# Antibody Fv variants against an OmpR/PhoB-type domain

Target, an OmpR/PhoB-type domain-containing protein from Faecalibacterium: MQAKRLCAHGVQLELDCNRVWVDGREVNLTETEYKILRLLMQNPQRIFPVQTLYELVWNEPYYYVSNGTVMVHIRNLRTKIEEDPQSPRRICTVWGKGYHFANGGEDDHE

Starting Fv: VH: QVQLQETGGGLVQPGASMKLSCKASGFSLTGSEVYWVRQRPGQGLEWVAWISFSLGLKDYNDKVKGRATITRDTSSNTAYLQMSSLTSEDTAVYYCARLLDVLDYWGQGTTVTVSS VL: DIVLTQTPLTLPVSPGQRATISCRASQSLDGGPYSFLQWYQQKPGQPPKLLVYWVSNLESGVPARFSGSGSGTDFTLTIHPVEPEDFATYFCQQHDWESLTFGGGTKLEIK

Predicted starting complex, target first:
Amino acid sequence: MQAKRLCAHGVQLELDCNRVWVDGREVNLTETEYKILRLLMQNPQRIFPVQTLYELVWNEPYYYVSNGTVMVHIRNLRTKIEEDPQSPRRICTVWGKGYHFANGGEDDHE
Amino acid sequence: QVQLQETGGGLVQPGASMKLSCKASGFSLTGSEVYWVRQRPGQGLEWVAWISFSLGLKDYNDKVKGRATITRDTSSNTAYLQMSSLTSEDTAVYYCARLLDVLDYWGQGTTVTVSS
Amino acid sequence: DIVLTQTPLTLPVSPGQRATISCRASQSLDGGPYSFLQWYQQKPGQPPKLLVYWVSNLESGVPARFSGSGSGTDFTLTIHPVEPEDFATYFCQQHDWESLTFGGGTKLEIK
Repeated sequence: MQAKRLCAHGVQLELDCNRVWVDGREVNLTETEYKILRLLMQNPQRIFPVQTLYELVWNEPYYYVSNGTVMVHIRNLRTKIEEDPQSPRRICTVWGKGYHFANGGEDDHE
Repeated sequence: QVQLQETGGGLVQPGASMKLSCKASGFSLTGSEVYWVRQRPGQGLEWVAWISFSLGLKDYNDKVKGRATITRDTSSNTAYLQMSSLTSEDTAVYYCARLLDVLDYWGQGTTVTVSS
Repeated sequence: DIVLTQTPLTLPVSPGQRATISCRASQSLDGGPYSFLQWYQQKPGQPPKLLVYWVSNLESGVPARFSGSGSGTDFTLTIHPVEPEDFATYFCQQHDWESLTFGGGTKLEIK
């Protein structure tokens, strides 16, 4: 039985375990980084506010001091899955609203 | 070589319109936002408008709402600010800046002077 | 909008001395999910340059003589020792989901 995978923008992610490929190369994510990426890729049109993302990934109540924690993990994730972490194309920020994975519909526009 | 470059400034008449451009080179704006921030002569910094490149979400400072339009062209890696009904209060240096987590990359600015 | 009030407006110092610049927010930045405080340096005819982000983190390439601290409504940028190239105007800045605001600036001048 083939494991279920999400595939988008050159990223392949197994839904049931921490295995991720970027442009065919396997990358090693921490469990937290994997859960963030999976959540975003499962919902590519959804912007996740920092509070929502924290609570879904850490399974803990959100405290405002946790903003830096989420942002650090997003930065670290970008170093592993973006071609250039300072020029993200896969994990996008909309300040004040949150993070989202690149929209598939955006790839169809000119 | 990471760069933001503003163009489109100059001397304009009161009541006229302007269109400023902000082109990024050496990096992609796709996953981040661009802010337009202006600085009036002898004064501090004031945000004008912002746009997210990924989704095209945008907003405007109340001082320019109704007469400003911010747009982006993802294929050319460029943001635009168009403003109409210009007054002397719009005379400023206009910067564009990239927001990913903070405003980290800034252009050199383009000066708009509104005078008769 | 959150108003940022900087003091002093002008700070005369001699090279080698310690400079301390204050920024006070009209409401606490600790309780906002998107509120963070930054410090920028601006020299005449130049754009602002990021020095400190998220209160106390130095941007890459910024000398260690710069440091930021604070919480709640009270934040501080410290320069020690002041070097000749540090004479400039300094702005604090915060942003939440609706707006982005700057302090009025502090001009660091040679004494």

The starting Fv covers the target's strands and loops from Q86 to H100 and the helical residues V50, M71 and R75. VH meets Q86 to R89 and the surface around V94, VL lies over V50 and M71, and both chains touch W95.

Binder residues carry VH or VL; unprefixed residues are the target's. Numbering is sequential along each chain. All structures and binding effects here are computed, not measured. Each variant is built on and compared with the reference, the best design so far.

## VH E to I at position 33; VL P to N at position 33

Predicted binding after these replacements is worse than that of the reference, the starting Fv. VH I33 still lies against V94 and W95, but cannot make the glutamate's hydrogen bond to the W95 backbone. VL N33 loses only a marginal touch on Y62, so the missing bond seems the likelier cost.

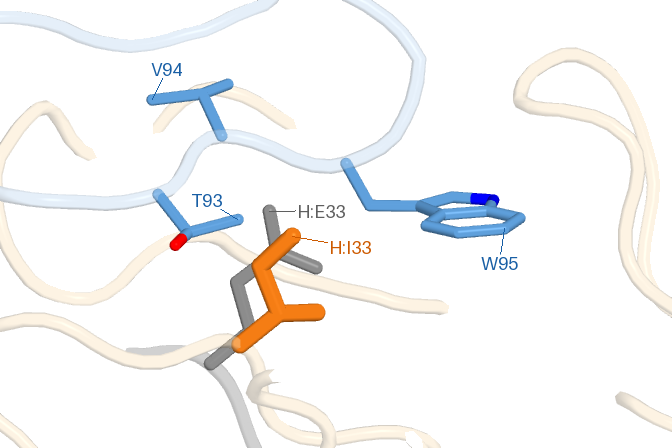
VH E to I at position 33 beside T93, V94 and W95, with the old side chain gray, the new one orange and target residues blue. Each close-up shows one of several predicted models, with close polar atoms joined by dashes; the text goes by what most predictions agree on, which may be fewer bonds.

## VH T to I at position 30 and S to Y at position 52

This pair is expected to weaken binding greatly. In the reference, VH T30 rests on R89 and VH S52 on V94. The variant has no reliable modelled placement, so crowding of V94 by the bulky tyrosine is only a possibility.

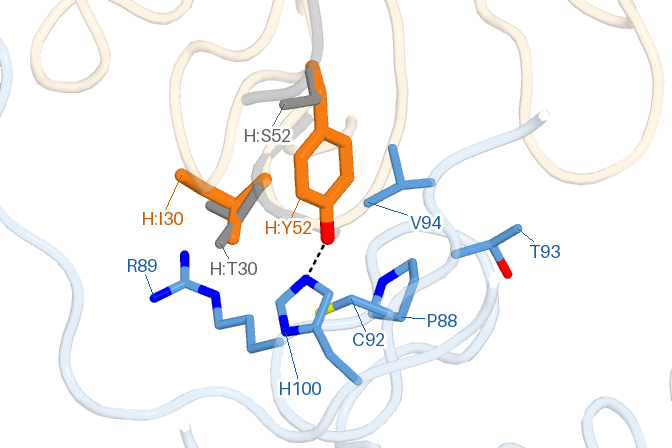
VH S to Y at position 52 and T to I at position 30, near R89, C92 and V94.

## VH S to R at position 32 and L to V at position 57

From what the model says, these replacements likely diminish binding sharply. VH S32 grazes T93 in the reference, and VH L57 leans on K97. Arginine adds bulk and valine shortens the reach, but the resulting complex is too uncertain to show which matters.

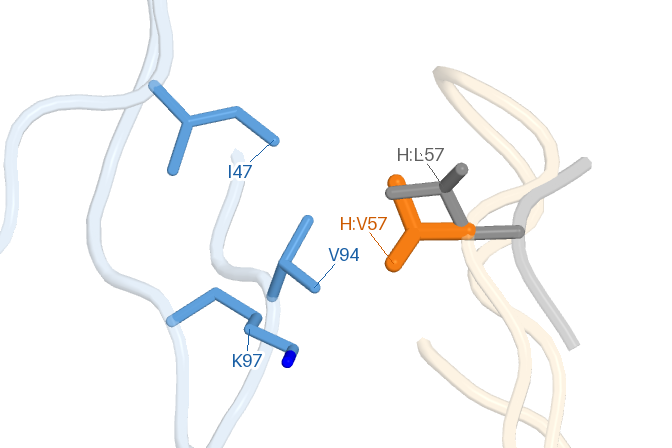
VH L to V at position 57, with I47, V94 and K97.

## VH R to S at position 98; VL D to W at position 30

Computed binding is far worse than that of the reference, and no dependable pose emerges. VH R98 donates a hydrogen bond to the Q86 backbone, which serine is probably too short to reach. VL D30 has no steady contact to lose, though tryptophan could disturb its loop.

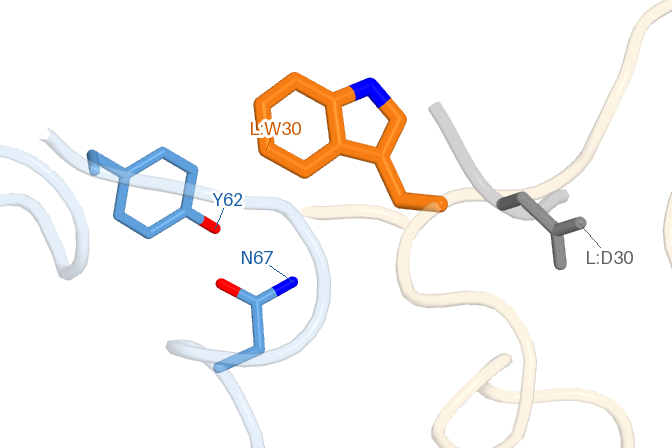
VL D to W at position 30, with Y62 and N67.

## VH S to F at position 28 and S to I at position 54

These replacements are expected to weaken binding severely. In the reference, VH S28 has a backbone hydrogen bond with S87, while VH S54 touches C92 and hydrogen-bonds to H100. Isoleucine lacks the hydroxyl for the H100 bond, a plausible cost, although the variant's contacts are unresolved.

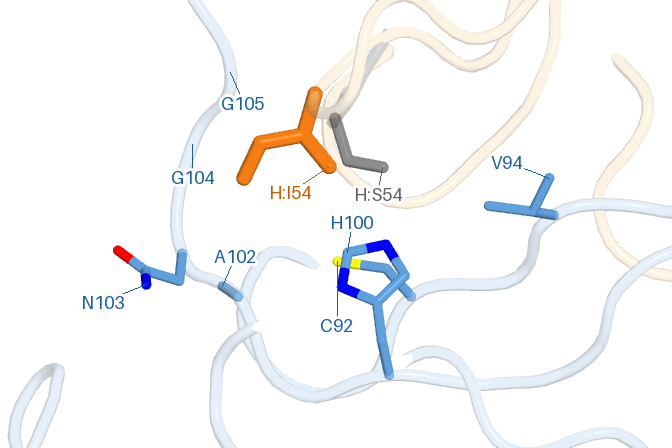
VH S to I at position 54, with C92, V94 and H100.

## VH S to D at position 52; VL F to Q at position 36

By the model, this pair likely diminishes binding greatly, leaving no trustworthy pose. Aspartate brings a charge to where VH S52 meets nonpolar V94. Glutamine removes the VL F36 ring from N67, M71 and W95. Either could spoil largely hydrophobic packing.

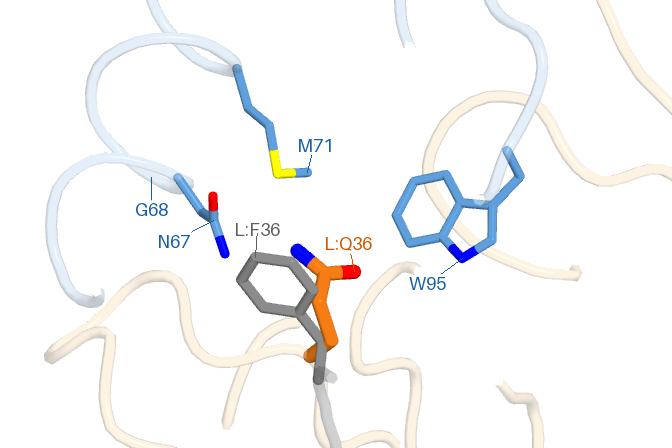
VL F to Q at position 36, with N67, M71 and W95.

## VL Y to N at position 34 and F to Q at position 36

Modelled binding is worse than that of the reference. VL Y34 hydrogen-bonds to the V50 backbone and covers V50, W95 and G96, whereas asparagine reaches only G68. VL Q36 keeps M71 and W95 but loses N67. Reduced aromatic surface may explain the decline. Since a pose survives with VL Q36 here, suspicion in the preceding variant leans toward VH D52.

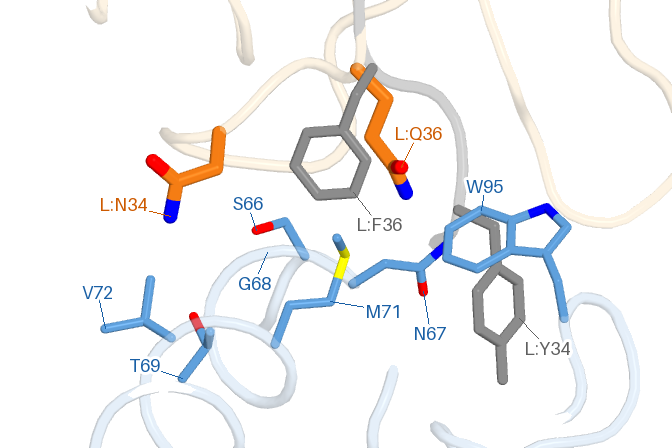
VL Y to N at position 34 and F to Q at position 36 near G68, M71 and W95, with the old binder overlaid on the new pose.

## VH S to R at position 52; VL G to N at position 32

This pair is expected to weaken binding greatly, and the Fv cannot be placed with confidence. In the reference, VH S52 sits against V94 and VL G32 brushes N67. Tyrosine, aspartate and arginine at VH position 52 all accompany large losses, suggesting a need for a small, uncharged residue, although none is tested alone.

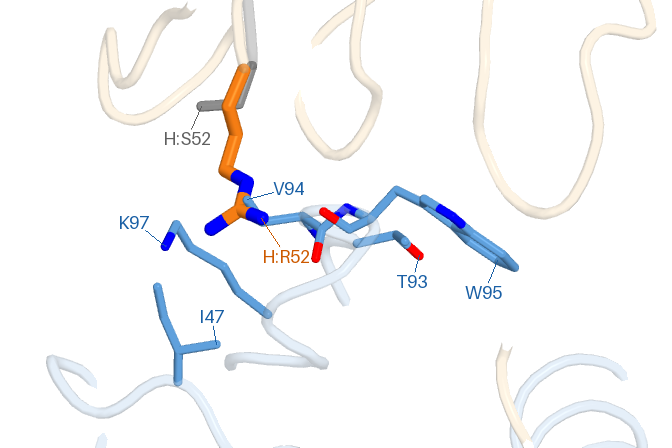
VH S to R at position 52 near I47, V94 and K97, with the variant overlaid on the earlier design's pose.

## VH E to S at position 33 and L to I at position 99

According to the model, these replacements likely enhance binding, and the variant becomes the reference. VH S33 keeps the hydrogen bond to the W95 backbone while giving up the glutamate's packing, and VH I99 stays against W95. VH Y35 and VH W50 now close on W95, the tyrosine adding a hydrogen bond, while VL F36 leaves it. A smaller residue that preserves the backbone bond may let these aromatic neighbours approach, though VH I99 could also contribute.

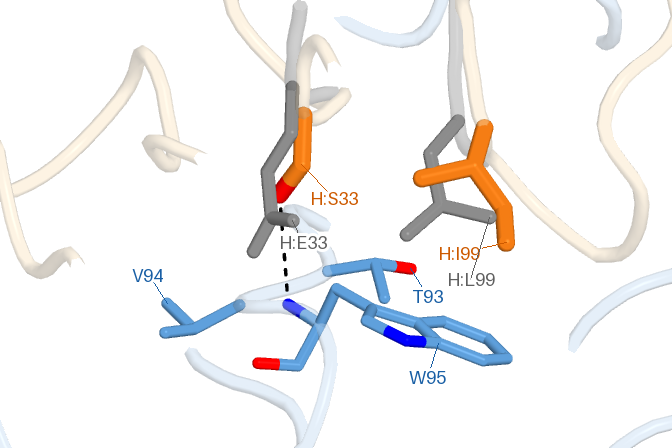
VH E to S at position 33 and L to I at position 99, with T93, V94 and W95.

## VH L to E at position 100 and Y to N at position 105

Predicted binding is far worse than that of the new reference. VH L100 nestles among R78, Q86 and P88. Glutamate leaves Q86 and P88 but forms a salt bridge with R78 and a hydrogen bond to T93. VH N105 loses the tyrosine's faint touch on Q86. The new polar bonds may not repay the cost of stripping water from a carboxylate and losing the leucine's packing.

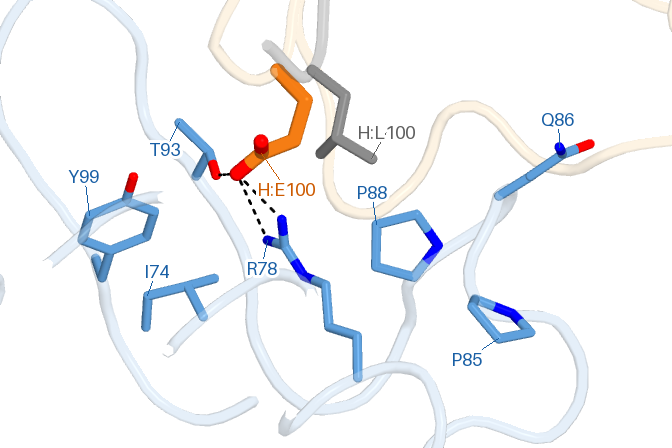
VH L to E at position 100, with R78, Q86, P88 and T93.

## VL G to Q at position 32 and Y to Q at position 34

These replacements are expected to leave binding about as is, and are not kept. VL Q32 exchanges a slight touch on S66 for a backbone hydrogen bond with N67. VL Y34, which lies on G68 and V72 in this reference, gives way to a glutamine against V50 and M71. The loop appears able to trade contacts of similar worth.

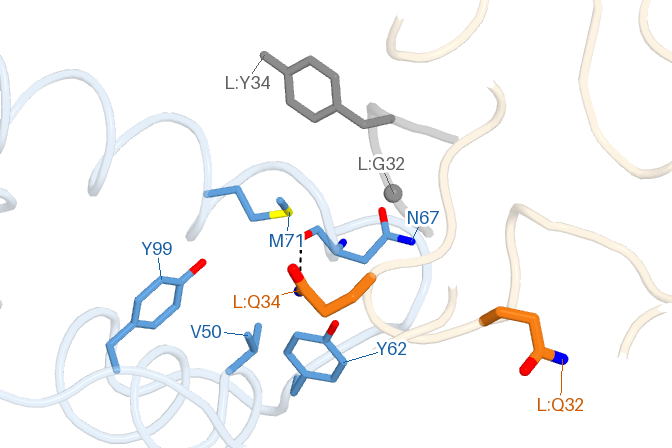
VL Y to Q at position 34 and G to Q at position 32 near V50, N67 and M71, with the old binder overlaid on the new pose.

## VH D to G at position 101; VL W to M at position 97

The model indicates that this pair likely diminishes binding sharply. VH G101 loses the salt bridge with R75 and only skims W95. VL W97 spans V50, N67, M71 and G96, whereas methionine hardly reaches G96 and K97. The Fv shifts, and W95 loses its bond to VH S33 and its packing with VH W50. The salt bridge may help hold the orientation, but its effect is not isolated.

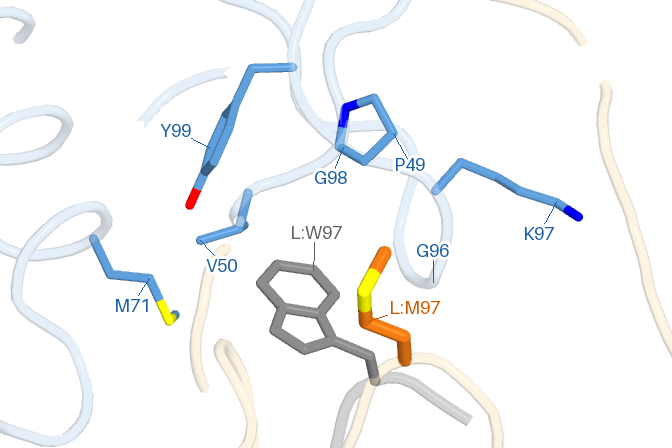
VL W to M at position 97, with V50, M71, G96 and K97.

## VH S to R at position 28 and S to G at position 54; VL G to V at position 31

Computed binding is worse than that of the reference. Where the old residues make only glancing contact, VH R28 gains a backbone hydrogen bond with S87 and VL V31 meets N67. However, VH G54 gives up the C92 packing and H100 hydrogen bond, and W95 again loses its VH S33 bond and VH W50 contact. These losses seem to outweigh the gains.

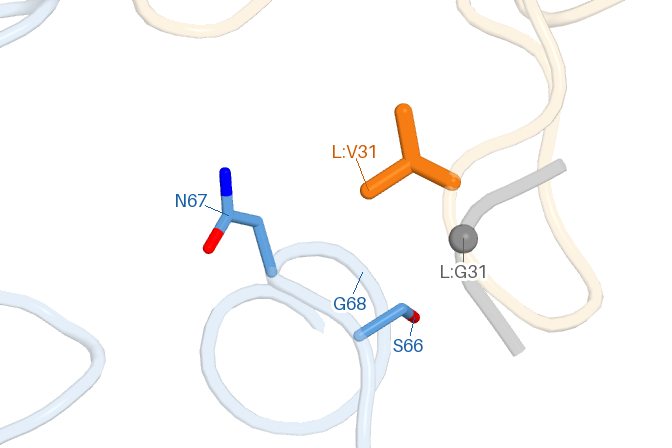
VL G to V at position 31, with S66, N67 and G68.

## VH G to W at position 31 and Y to L at position 35

This pair is expected to weaken binding greatly. VH G31 hydrogen-bonds backbone to backbone with P88 and T93. Tryptophan spreads over P88, R89, C92 and A102 but loses those bonds, which may require glycine's close approach. VH L35 also forfeits the tyrosine's packing and hydrogen bond with W95.

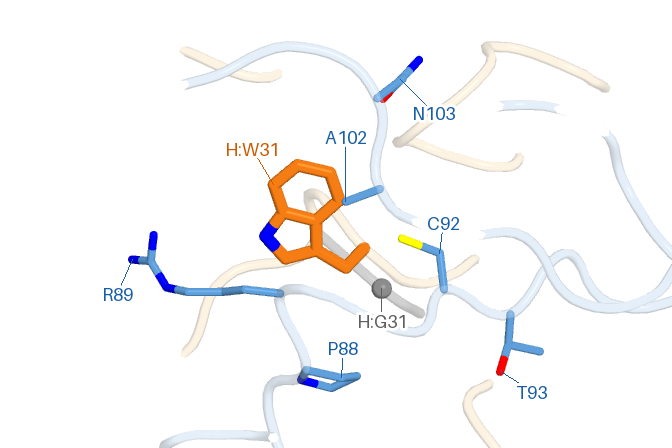
VH G to W at position 31, with P88, R89, C92 and T93.

## VH F to L at position 27; VL W to D at position 97

From what the model says, these replacements likely enhance binding, and both enter the reference. VH L27 settles against Q86, where phenylalanine only grazes S87, and VH R98 adds a hydrogen bond to Q86. VL D97 abandons the tryptophan's contacts with V50, N67, M71 and G96, but neighbouring VL E98 gains a salt bridge with K97. The tryptophan thus appears dispensable, which points toward the loss of VH D101 in the earlier variant carrying VL M97.

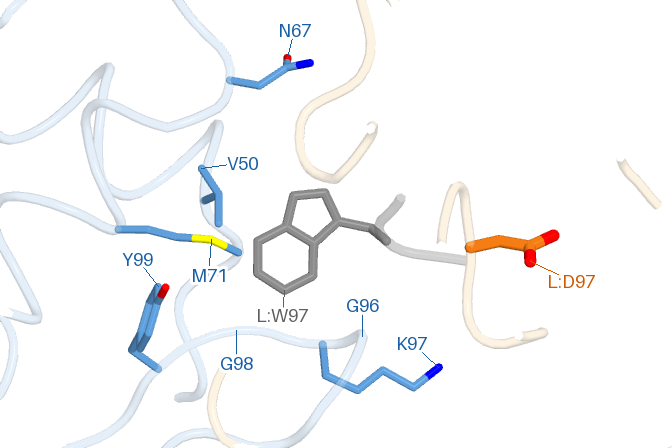
VL W to D at position 97, with V50, M71, G96 and K97.

## VH T to Y at position 30 and W to I at position 50; VL H to Y at position 95

Predicted binding is better than that of the reference, and all three replacements carry forward. VH Y30 lies across R89 and C92, where threonine scarcely reaches P88 and C92. VH I50 and VL Y95 both maintain packing with W95. VL Y34 gains W95 and G96, and VH L100 gains Q86, although VH Y35 loses its hydrogen bond to W95. Broader packing plausibly explains the gain, with no single replacement isolated.

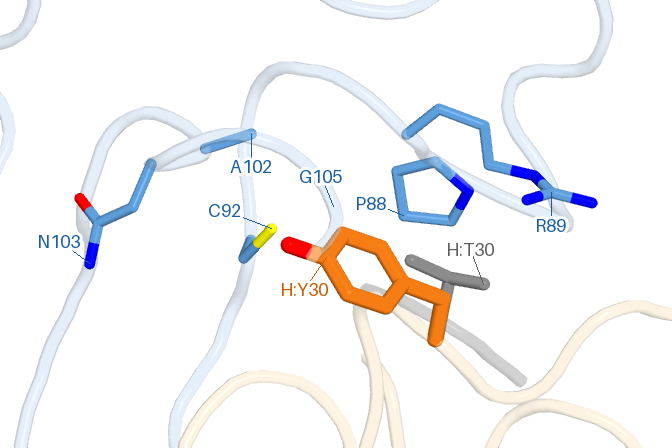
VH T to Y at position 30, with P88, R89 and C92.

## VH R to G at position 98; VL S to D at position 28 and L to K at position 29

These replacements are expected to weaken binding, so the reference stands. VH G98 loses the arginine's hydrogen bonds to Q86. Neither VL position has steady target contact before or after, yet VL P33 leaves V50 and VL Y34 leaves W95 and G96. An indirect change in that loop may add to the cost.

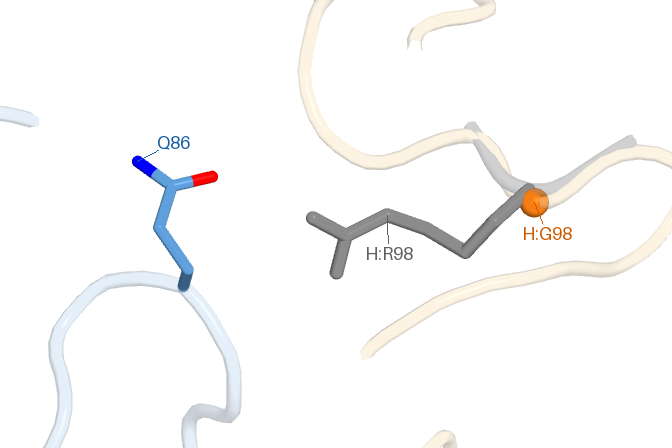
VH R to G at position 98, with Q86.

## The resulting Fv

The best design overall: VH: QVQLQETGGGLVQPGASMKLSCKASGLSLYGSSVYWVRQRPGQGLEWVAIISFSLGLKDYNDKVKGRATITRDTSSNTAYLQMSSLTSEDTAVYYCARILDVLDYWGQGTTVTVSS VL: DIVLTQTPLTLPVSPGQRATISCRASQSLDGGPYSFLQWYQQKPGQPPKLLVYWVSNLESGVPARFSGSGSGTDFTLTIHPVEPEDFATYFCQQYDDESLTFGGGTKLEIK

It carries VH L27, VH Y30, VH S33, VH I50, VH I99, VL Y95 and VL D97. Its predicted binding is far better than that of the starting Fv, and its interface is modelled with confidence.

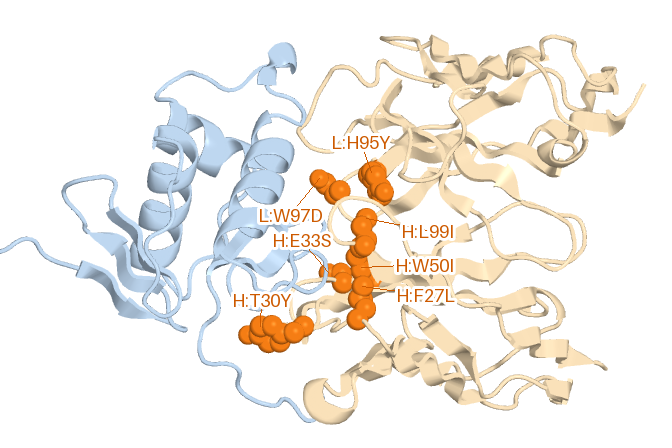
The whole final complex, target pale blue and binder pale orange, with side chains that differ from the start as orange spheres.

## What this target wants from a binder

The predictions favor enclosing W95 with aromatic and aliphatic side chains, here VH Y35, VH I50, VH I99, VL Y34 and VL Y95, while small, polar VH S33 bonds to its backbone. Nearby they favor small residues: VH G31 for backbone pairing with P88 and T93, VH S52 against V94, and VH S54 for the hydrogen bond to H100.

Around Q86 to R89, they favor packing from VH L27, VH Y30 and VH L100, with hydrogen bonds from VH R98. Acidic VH D101 and VL E98 match R75 and K97, and the rings of VL F36 and VL W54 cover M71.

The predictions disfavor bulk at VH position 31, bulk or charge at VH position 52, a carboxylate at VH position 100, and removal of the polar groups at VH positions 33, 54, 98 and 101. Added contacts often fail to compensate when existing hydrogen bonds are lost. Because every variant combines replacements, these preferences for individual positions remain inferences.